Shaping a minibinder against a Nocardioides sigma factor

The starting design is a 91-residue minibinder that lays its first helix across a largely helical surface of the target, an ECF-subfamily RNA polymerase sigma-70 factor from Nocardioides. Every structure and outcome here is a computed prediction, untested by experiment.

Target: MSPAVDESHVALVEALRQLPEAQRRALVLHHIADLSVHAVAAEVGVPEGTIKARLSRGRTALAVLLADPDDRPRGGLQEGASHA

Starting design: EEEEEEEEEEIKEIKREFKELLNLLIEEFKDFKNPELIKRALIKLIRRFKNLIKSKKGKRAFKKFLRDVFKEVKDDRIKKILKKAFKEAAQ

Co-folded model of the target and the binder:
Amino acid sequence: MSPAVDESHVALVEALRQLPEAQRRALVLHHIADLSVHAVAAEVGVPEGTIKARLSRGRTALAVLLADPDDRPRGGLQEGASHA
Amino acid sequence: EEEEEEEEEEIKEIKREFKELLNLLIEEFKDFKNPELIKRALIKLIRRFKNLIKSKKGKRAFKKFLRDVFKEVKDDRIKKILKKAFKEAAQ
């Protein structure tokens, strides 16, 4: 069994689907499709700075969603953990 | 055989993950204008998942699975590009 395969792809897709569309699209195109920020900006039709901002916000949101539930801060991003 | 059943379960999971990522990419490619970028992305995805499979028997099963997935793709433009990507990824 390869837990790394499960955690790296299935969990990632589930987390990506929880993101706002703009952040998800930027992350998918840049990190999964391996397109440069320039190419993503051209295809999406926005400035590169906008793509960089979406990637930054998207990566931060993904890090929270993919963190071990016991380790994640639970201030309201997901309702599945401690409210204390 | 426990080891053989574990490999079969691993390959089933790899196939499921591939389909999930492929479907995600296809959704993002609907409005894409540059087919070469789509093809390059698909080649990388196919190679990445094929390389997760250690046995030659498993790799042959994955190739058969790809042909089945190819049949399921409804968008003719993406289907054409996926066929090309599959050929190149086999190199």

Binder L21, L24, L25 and F29 cover a nonpolar strip formed by target V13, L16, V28, L29, I32 and A33. Beside it, binder E27 and E28 pair with target arginines, while the following loop and second helix reach target D34, L35 and E43.

Each step changes the binder and is compared with the reference, meaning the best design so far. Residues belong to the binder unless marked as the target's.

1. Q: What do E27Q, R48W and L52Y do together? E27 forms a salt bridge with target R17, R48 grazes target I32, and L52 has no lasting contact.

A: They are predicted to impair binding, and the binder cannot be placed reliably. Losing the salt bridge or adding bulky rings may be responsible, but the effects cannot be separated. The starting design remains the reference.

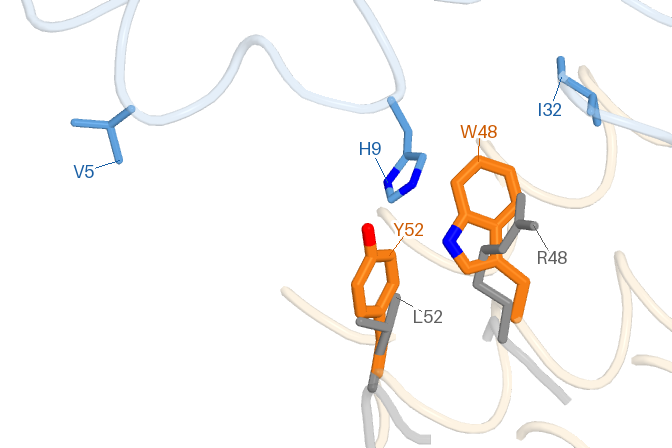
R48W and L52Y with target V5, H9 and I32, showing old side chains in gray, new ones in orange and target residues in blue. Each close-up shows one of several predicted models, with close polar atoms joined by dashes; the discussion ignores those that don't recur across predictions.

2. Q: What about R48M alone, replacing the arginine that brushes target I32?

A: Predicted affinity is lower, and the change is dropped. No dependable arrangement of the complex emerges, and the arginine's faint contact does not explain why.

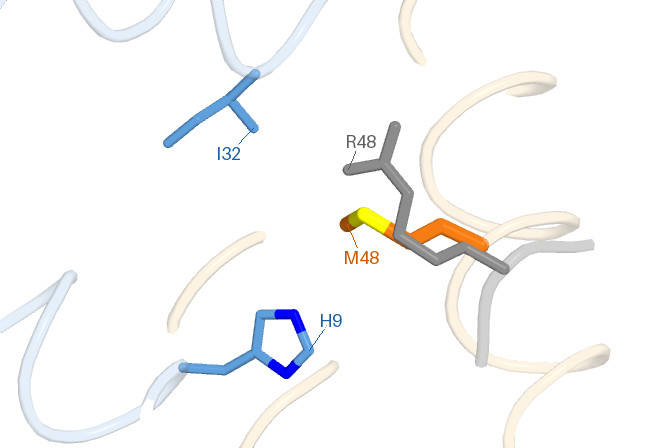
R48M shown with target H9 and I32.

3. Q: How do E20S, L21V and F29D fare? E20 lies against target V13, L21 against target H9, V13 and I32, and F29 against target L29.

A: They are predicted to be severely damaging and are discarded. The binder's position becomes uncertain. All three side chains shrink, and one brings charge to a nonpolar contact, which probably leaves the target's strip poorly covered.

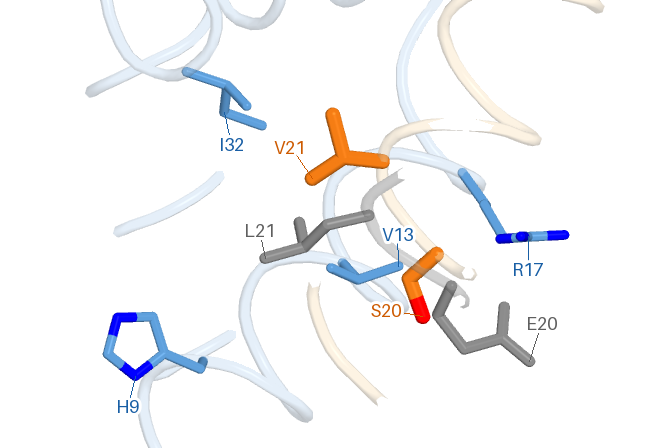
L21V and E20S with target H9, V13, R17 and I32.

4. Q: What follows from E28A? Near the end of the first helix, E28 forms salt bridges with target R24 and R25, touches target R25 and V28, and makes a backbone hydrogen bond to target R25.

A: Predicted affinity is much higher, and this becomes the reference. A28 keeps the backbone bond and nestles against target V28 and L29. L37 reaches target E43, although some contacts elsewhere lapse. A methyl group probably fits this spot so much better than glutamate that it outweighs the salt bridges, which often contribute little when exposed to water.

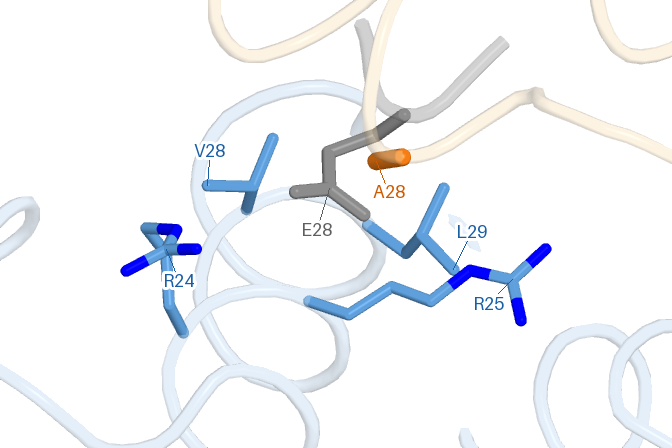
E28A with target R24, R25, V28 and L29.

5. Q: What is the effect of E17I with A28E? E17 touches and hydrogen-bonds to target H9, while A28 sits against target V28 and L29.

A: The pair is predicted to destabilize the complex greatly, so the reference stands. I17 meets target D6, H9 and V10, and E28 regains its salt bridges. The glutamate is the likely cause, since it reverses the previous step.

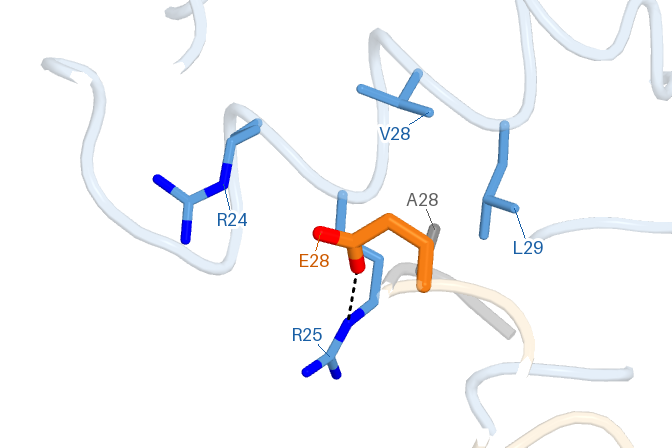
A28E with target R24, R25, V28 and L29.

6. Q: How does the design respond to E20L, L21Y and P35D? E20 rests on target V13, L21 now only skims target V13 and I32, and P35, in the second helix, has no regular target partner.

A: The set is predicted to improve binding, and all three carry forward. L20 covers target V10 and V13. Y21 lies against target H9, V13 and I32 and hydrogen-bonds to that histidine, while D35 stays off the interface. Fuller coverage of the strip plausibly helps, though no change is tested alone.

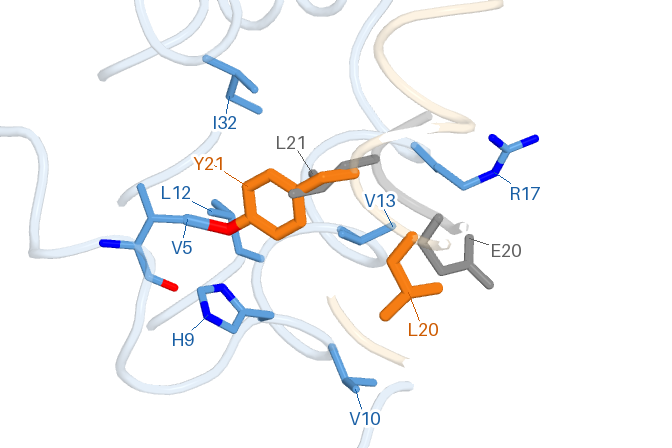
L21Y and E20L with target V5, H9, V10, L12, V13, R17 and I32.

7. Q: What happens with L24F, K30Y and F32N? L24 contacts target V13 and V28. In the loop, K30 makes a backbone hydrogen bond to target R25, and F32 leans on target L29, L35 and E43.

A: Predicted affinity is much lower, and none is kept. The binder finds no convincing placement. A ring may crowd position 24, and asparagine may leave the surface under F32 bare.

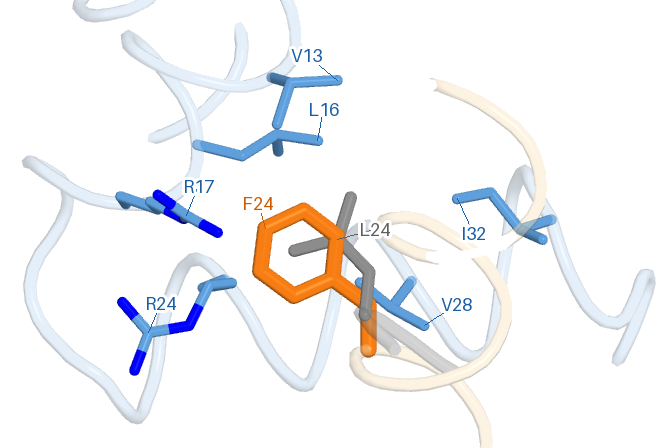
L24F with target V13, L16, R17, R24, V28 and I32.

8. Q: What comes of Y21F and A28Y? Y21 hydrogen-bonds to target H9, and A28 adjoins target V28 and L29.

A: They are predicted to impair binding severely and are set aside. F21 keeps the ring contacts without the hydrogen bond. Y28 bonds to target R24 but leaves target L29, and the links from E27 to target R17 and from K30 to target R25 disappear. A large ring at 28 may displace the helix end, and the missing hydroxyl at 21 could add to the cost.

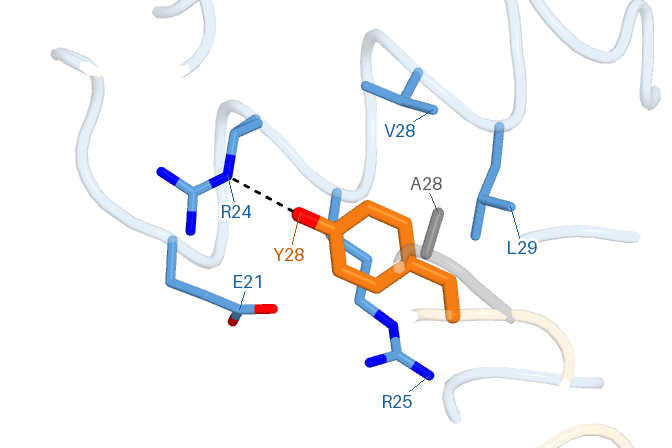
A28Y with target E21, R24, R25, V28 and L29.

9. Q: What does A41F do in the second helix, where the alanine touches target A33?

A: It is predicted to be highly damaging, so alanine stays. F41 still touches target A33, while K33 loses its backbone hydrogen bond to target E43. The ring may prop this helix and the adjoining loop away from the target.

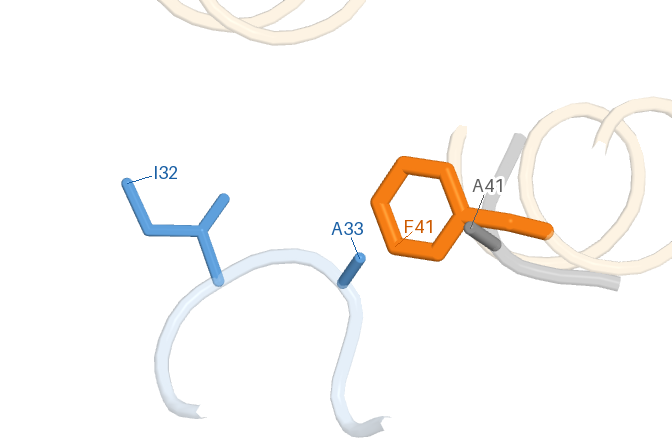
A41F with target I32 and A33.

10. Q: How do L20F, Y21I and E27W compare with the reference? L20 covers target V10 and V13, Y21 engages target H9, V13 and I32, and E27 pairs with target R17.

A: They are predicted to destabilize the complex and are not adopted. F20 meets target V13 and R17, I21 only grazes the strip, and W27 trades the salt bridge for contact with target E21, R24 and R25. The new rings apparently fail to compensate for what tyrosine and glutamate provide.

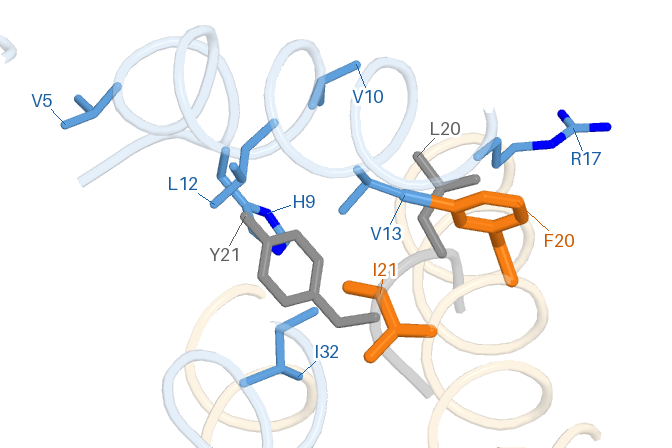
Y21I and L20F with target V5, H9, V10, L12, V13, R17 and I32.

11. Q: What results from L24S, E27D and A28I? L24 spans target V13 and V28, E27 reaches target R17, and A28 meets target V28 and L29.

A: Predicted affinity is far lower, leaving the reference in place. The modelled arrangement is too uncertain to interpret. Serine removes nonpolar surface, aspartate shortens the acid's reach, and isoleucine adds bulk at 28, so any of them could contribute.

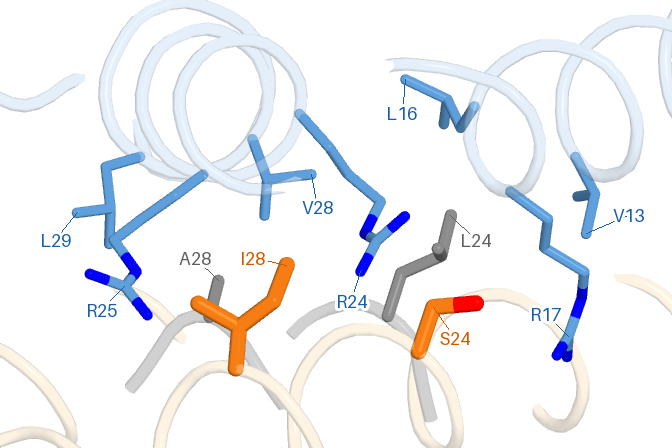
A28I and L24S with target V13, L16, R17, R24, R25, V28 and L29.

12. Q: What about E17S, L24A and F32Y? E17 touches target H9, L24 lies on target V13 and V28, and F32 covers target L29, L35 and E43.

A: The trio is predicted to be very damaging and is dropped. Again there is no trustworthy placement. Each set replacing L24 has fared this way, suggesting that leucine suits the middle of the strip, although the accompanying changes cloud that inference.

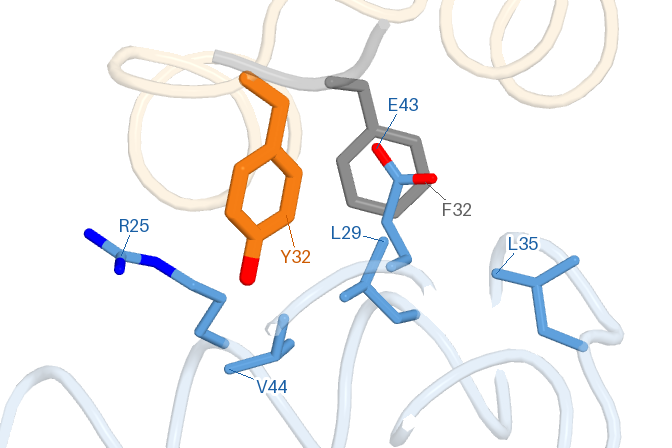
F32Y with target R25, L29, L35, E43 and V44.

13. Q: How does E17I fare alongside L45F? E17 rests against target H9, and L45, in the second helix, has no persistent target contact.

A: The pair is predicted to be advantageous, and both enter the reference. I17 touches target D6 and H9, while F45 remains off the interface. E13 approaches target D6 despite their like charges, and L20 and A41 lose contact with target V10 and A33, respectively. Isoleucine may suit a spot beside an acid better than glutamate does, or F45 may settle the binder's core. This also strengthens the case against A28E in step 5.

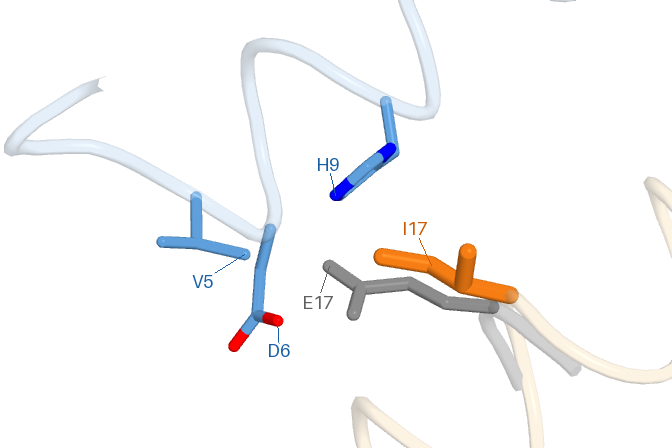
E17I with target V5, D6 and H9.

14. Q: What do N23D and D31P bring? N23 lightly brushes target R17, and D31, in the loop, has no settled target contact.

A: They are predicted to be tolerated, with no clear gain, so the reference holds. D23 still only brushes target R17. P31 rests on target R25, whose hydrogen bond shifts from the backbone of K30 to that of E27. These small rearrangements seem to balance out.

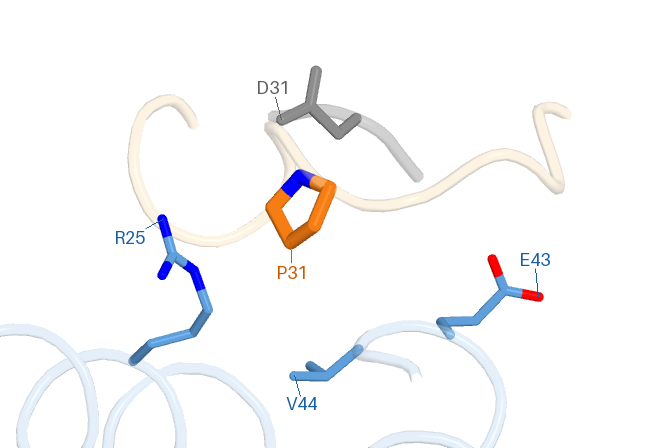
D31P with target R25, E43 and V44.

15. Q: What is the effect of K30I and R48E? The backbone of K30 bonds to target R25, and R48 now hydrogen-bonds to the backbone of target I32.

A: Predicted affinity is essentially unchanged, and neither is kept. I30 loses touch with the target, E48 meets target P3, and K44 settles against target D34. Neither hydrogen bond appears essential here. The contacts do not explain why position 48 accepts glutamate now but not methionine in step 2.

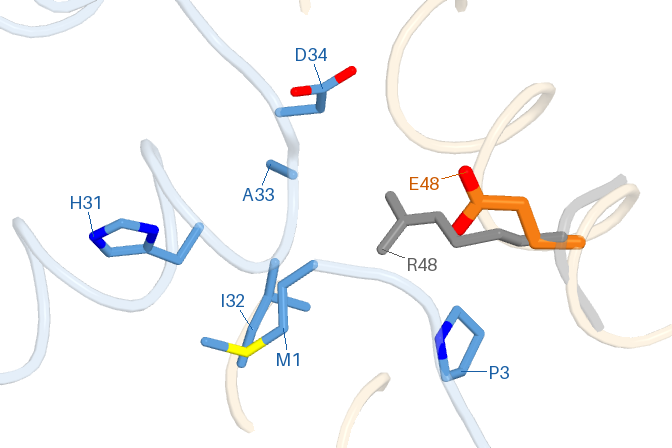
R48E with target M1, P3, H31, I32, A33 and D34.

16. Q: What happens with E13A and A28W? E13 lies against the similarly charged target D6, and A28 against target V28 and L29.

A: They are predicted to destabilize the complex strongly and are discarded. A13 scarcely reaches target D6. W28 spreads over target R24, R25 and V28, while L24, L25 and K30 lose their contacts with target R17, V28 and R25, respectively. Bulk at 28 probably displaces these neighbors, outweighing any relief of charge repulsion.

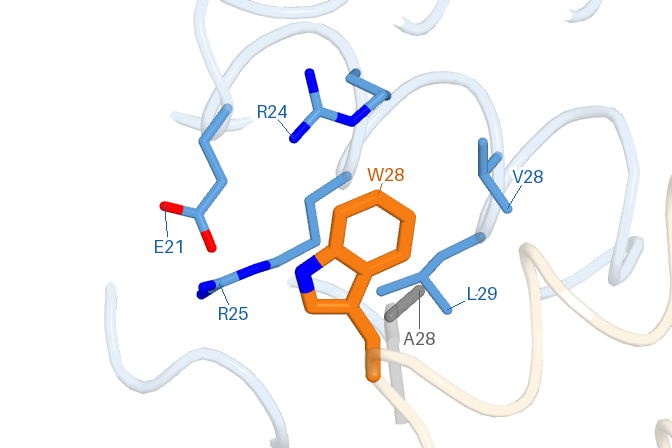
A28W with target E21, R24, R25, V28 and L29.

17. Q: How does L25M alone fare, where the leucine contacts target V28, I32 and A33?

A: It is predicted to be tolerated without improving binding, so leucine stays. M25 retains target I32 and A33 but lets go of target V28. A flexible nonpolar side chain of similar size seems to do much the same job.

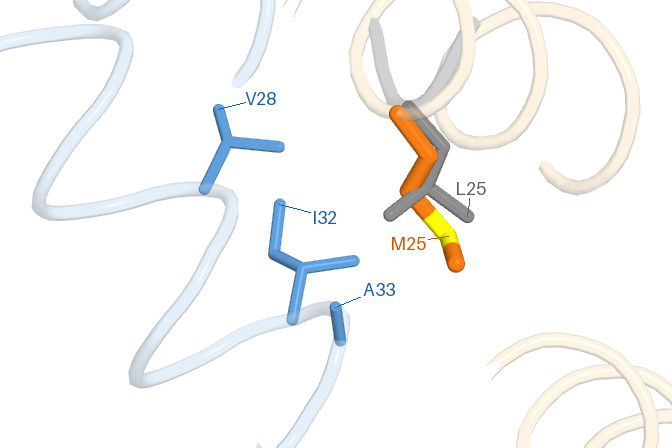
L25M with target V28, I32 and A33.

18. Q: What follows from I11V with A28E? I11, in the first helix, makes no regular target contact, while A28 touches target V28 and L29.

A: The pair is predicted to impair binding greatly, and the reference is retained. V11 stays off the interface. E28 forms a salt bridge with target R25, but I17, L24 and L25 lose contact with target D6, R17 and V28, respectively. In line with step 4, charge pairing seems unable to offset a poorer fit.

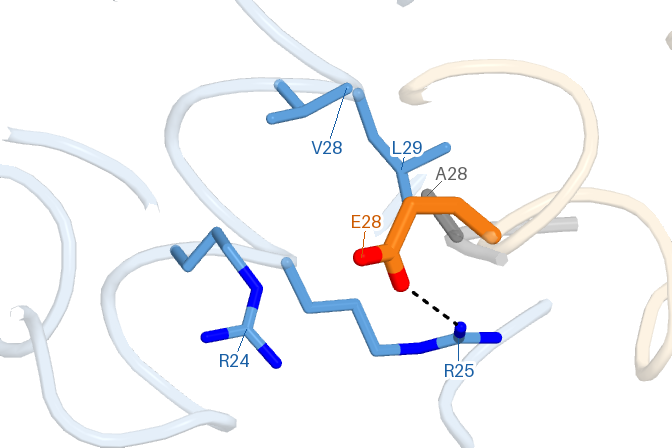
A28E with target R24, R25, V28 and L29.

19. Q: What do A28V and F29Y do? A28 sits on target V28 and L29, and F29 on target L29 and A33.

A: Predicted affinity is much lower, and both are dropped. V28 of the binder adds contact with target R25, Y29 loses target A33, and K30 loses its backbone bond to target R25. Even valine may be too large here, though the added hydroxyl at 29 could also disturb a nonpolar contact.

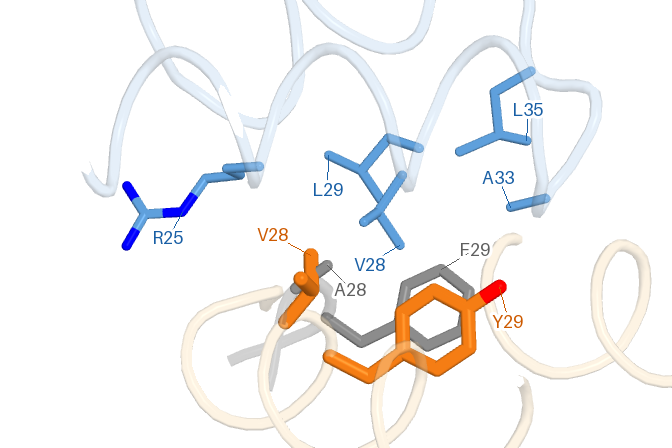
A28V and F29Y with target R25, V28, L29, A33 and L35.

The best design overall comes from step 13. It carries E17I, E20L, L21Y, E28A, P35D and L45F, its interface is modelled with confidence, and its predicted affinity is much higher than the starting design's.

Final design: EEEEEEEEEEIKEIKRIFKLYLNLLIEAFKDFKNDELIKRALIKFIRRFKNLIKSKKGKRAFKKFLRDVFKEVKDDRIKKILKKAFKEAAQ

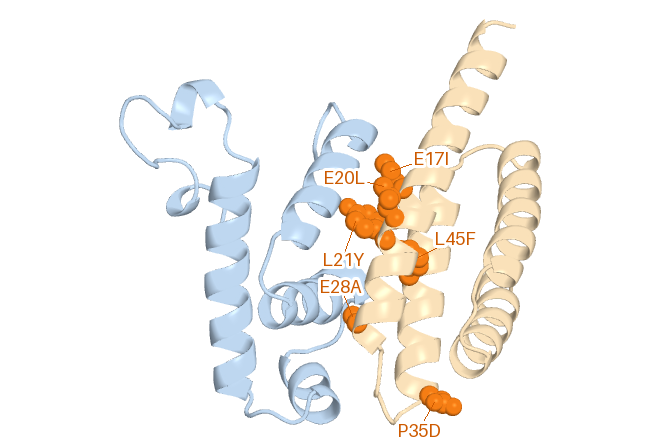
The final complex, with the target in pale blue, the binder in pale orange and side chains that differ from the start as orange spheres.

For this target, the predictions favor a helix that fits closely along the nonpolar strip. The clearest preference is alanine at binder position 28, against target V28 and L29. Around it, the favored design has leucine at 24, leucine or methionine at 25, and phenylalanines at 29 and 32 over target L29. Earlier in the helix, it has nonpolar side chains at 17 and 20, and a tyrosine at 21 that both covers the strip and hydrogen-bonds to target H9. Apart from positions 25 and 28, these preferences are inferred from combined changes.

At the edges, the modelled interface keeps salt bridges from E27 to target R17 and from K44 to target D34. The predictions argue against enlarging A28, even to pair with the target's arginines, against a bulky ring at 41, and against smaller or polar replacements for the side chains that cover the strip.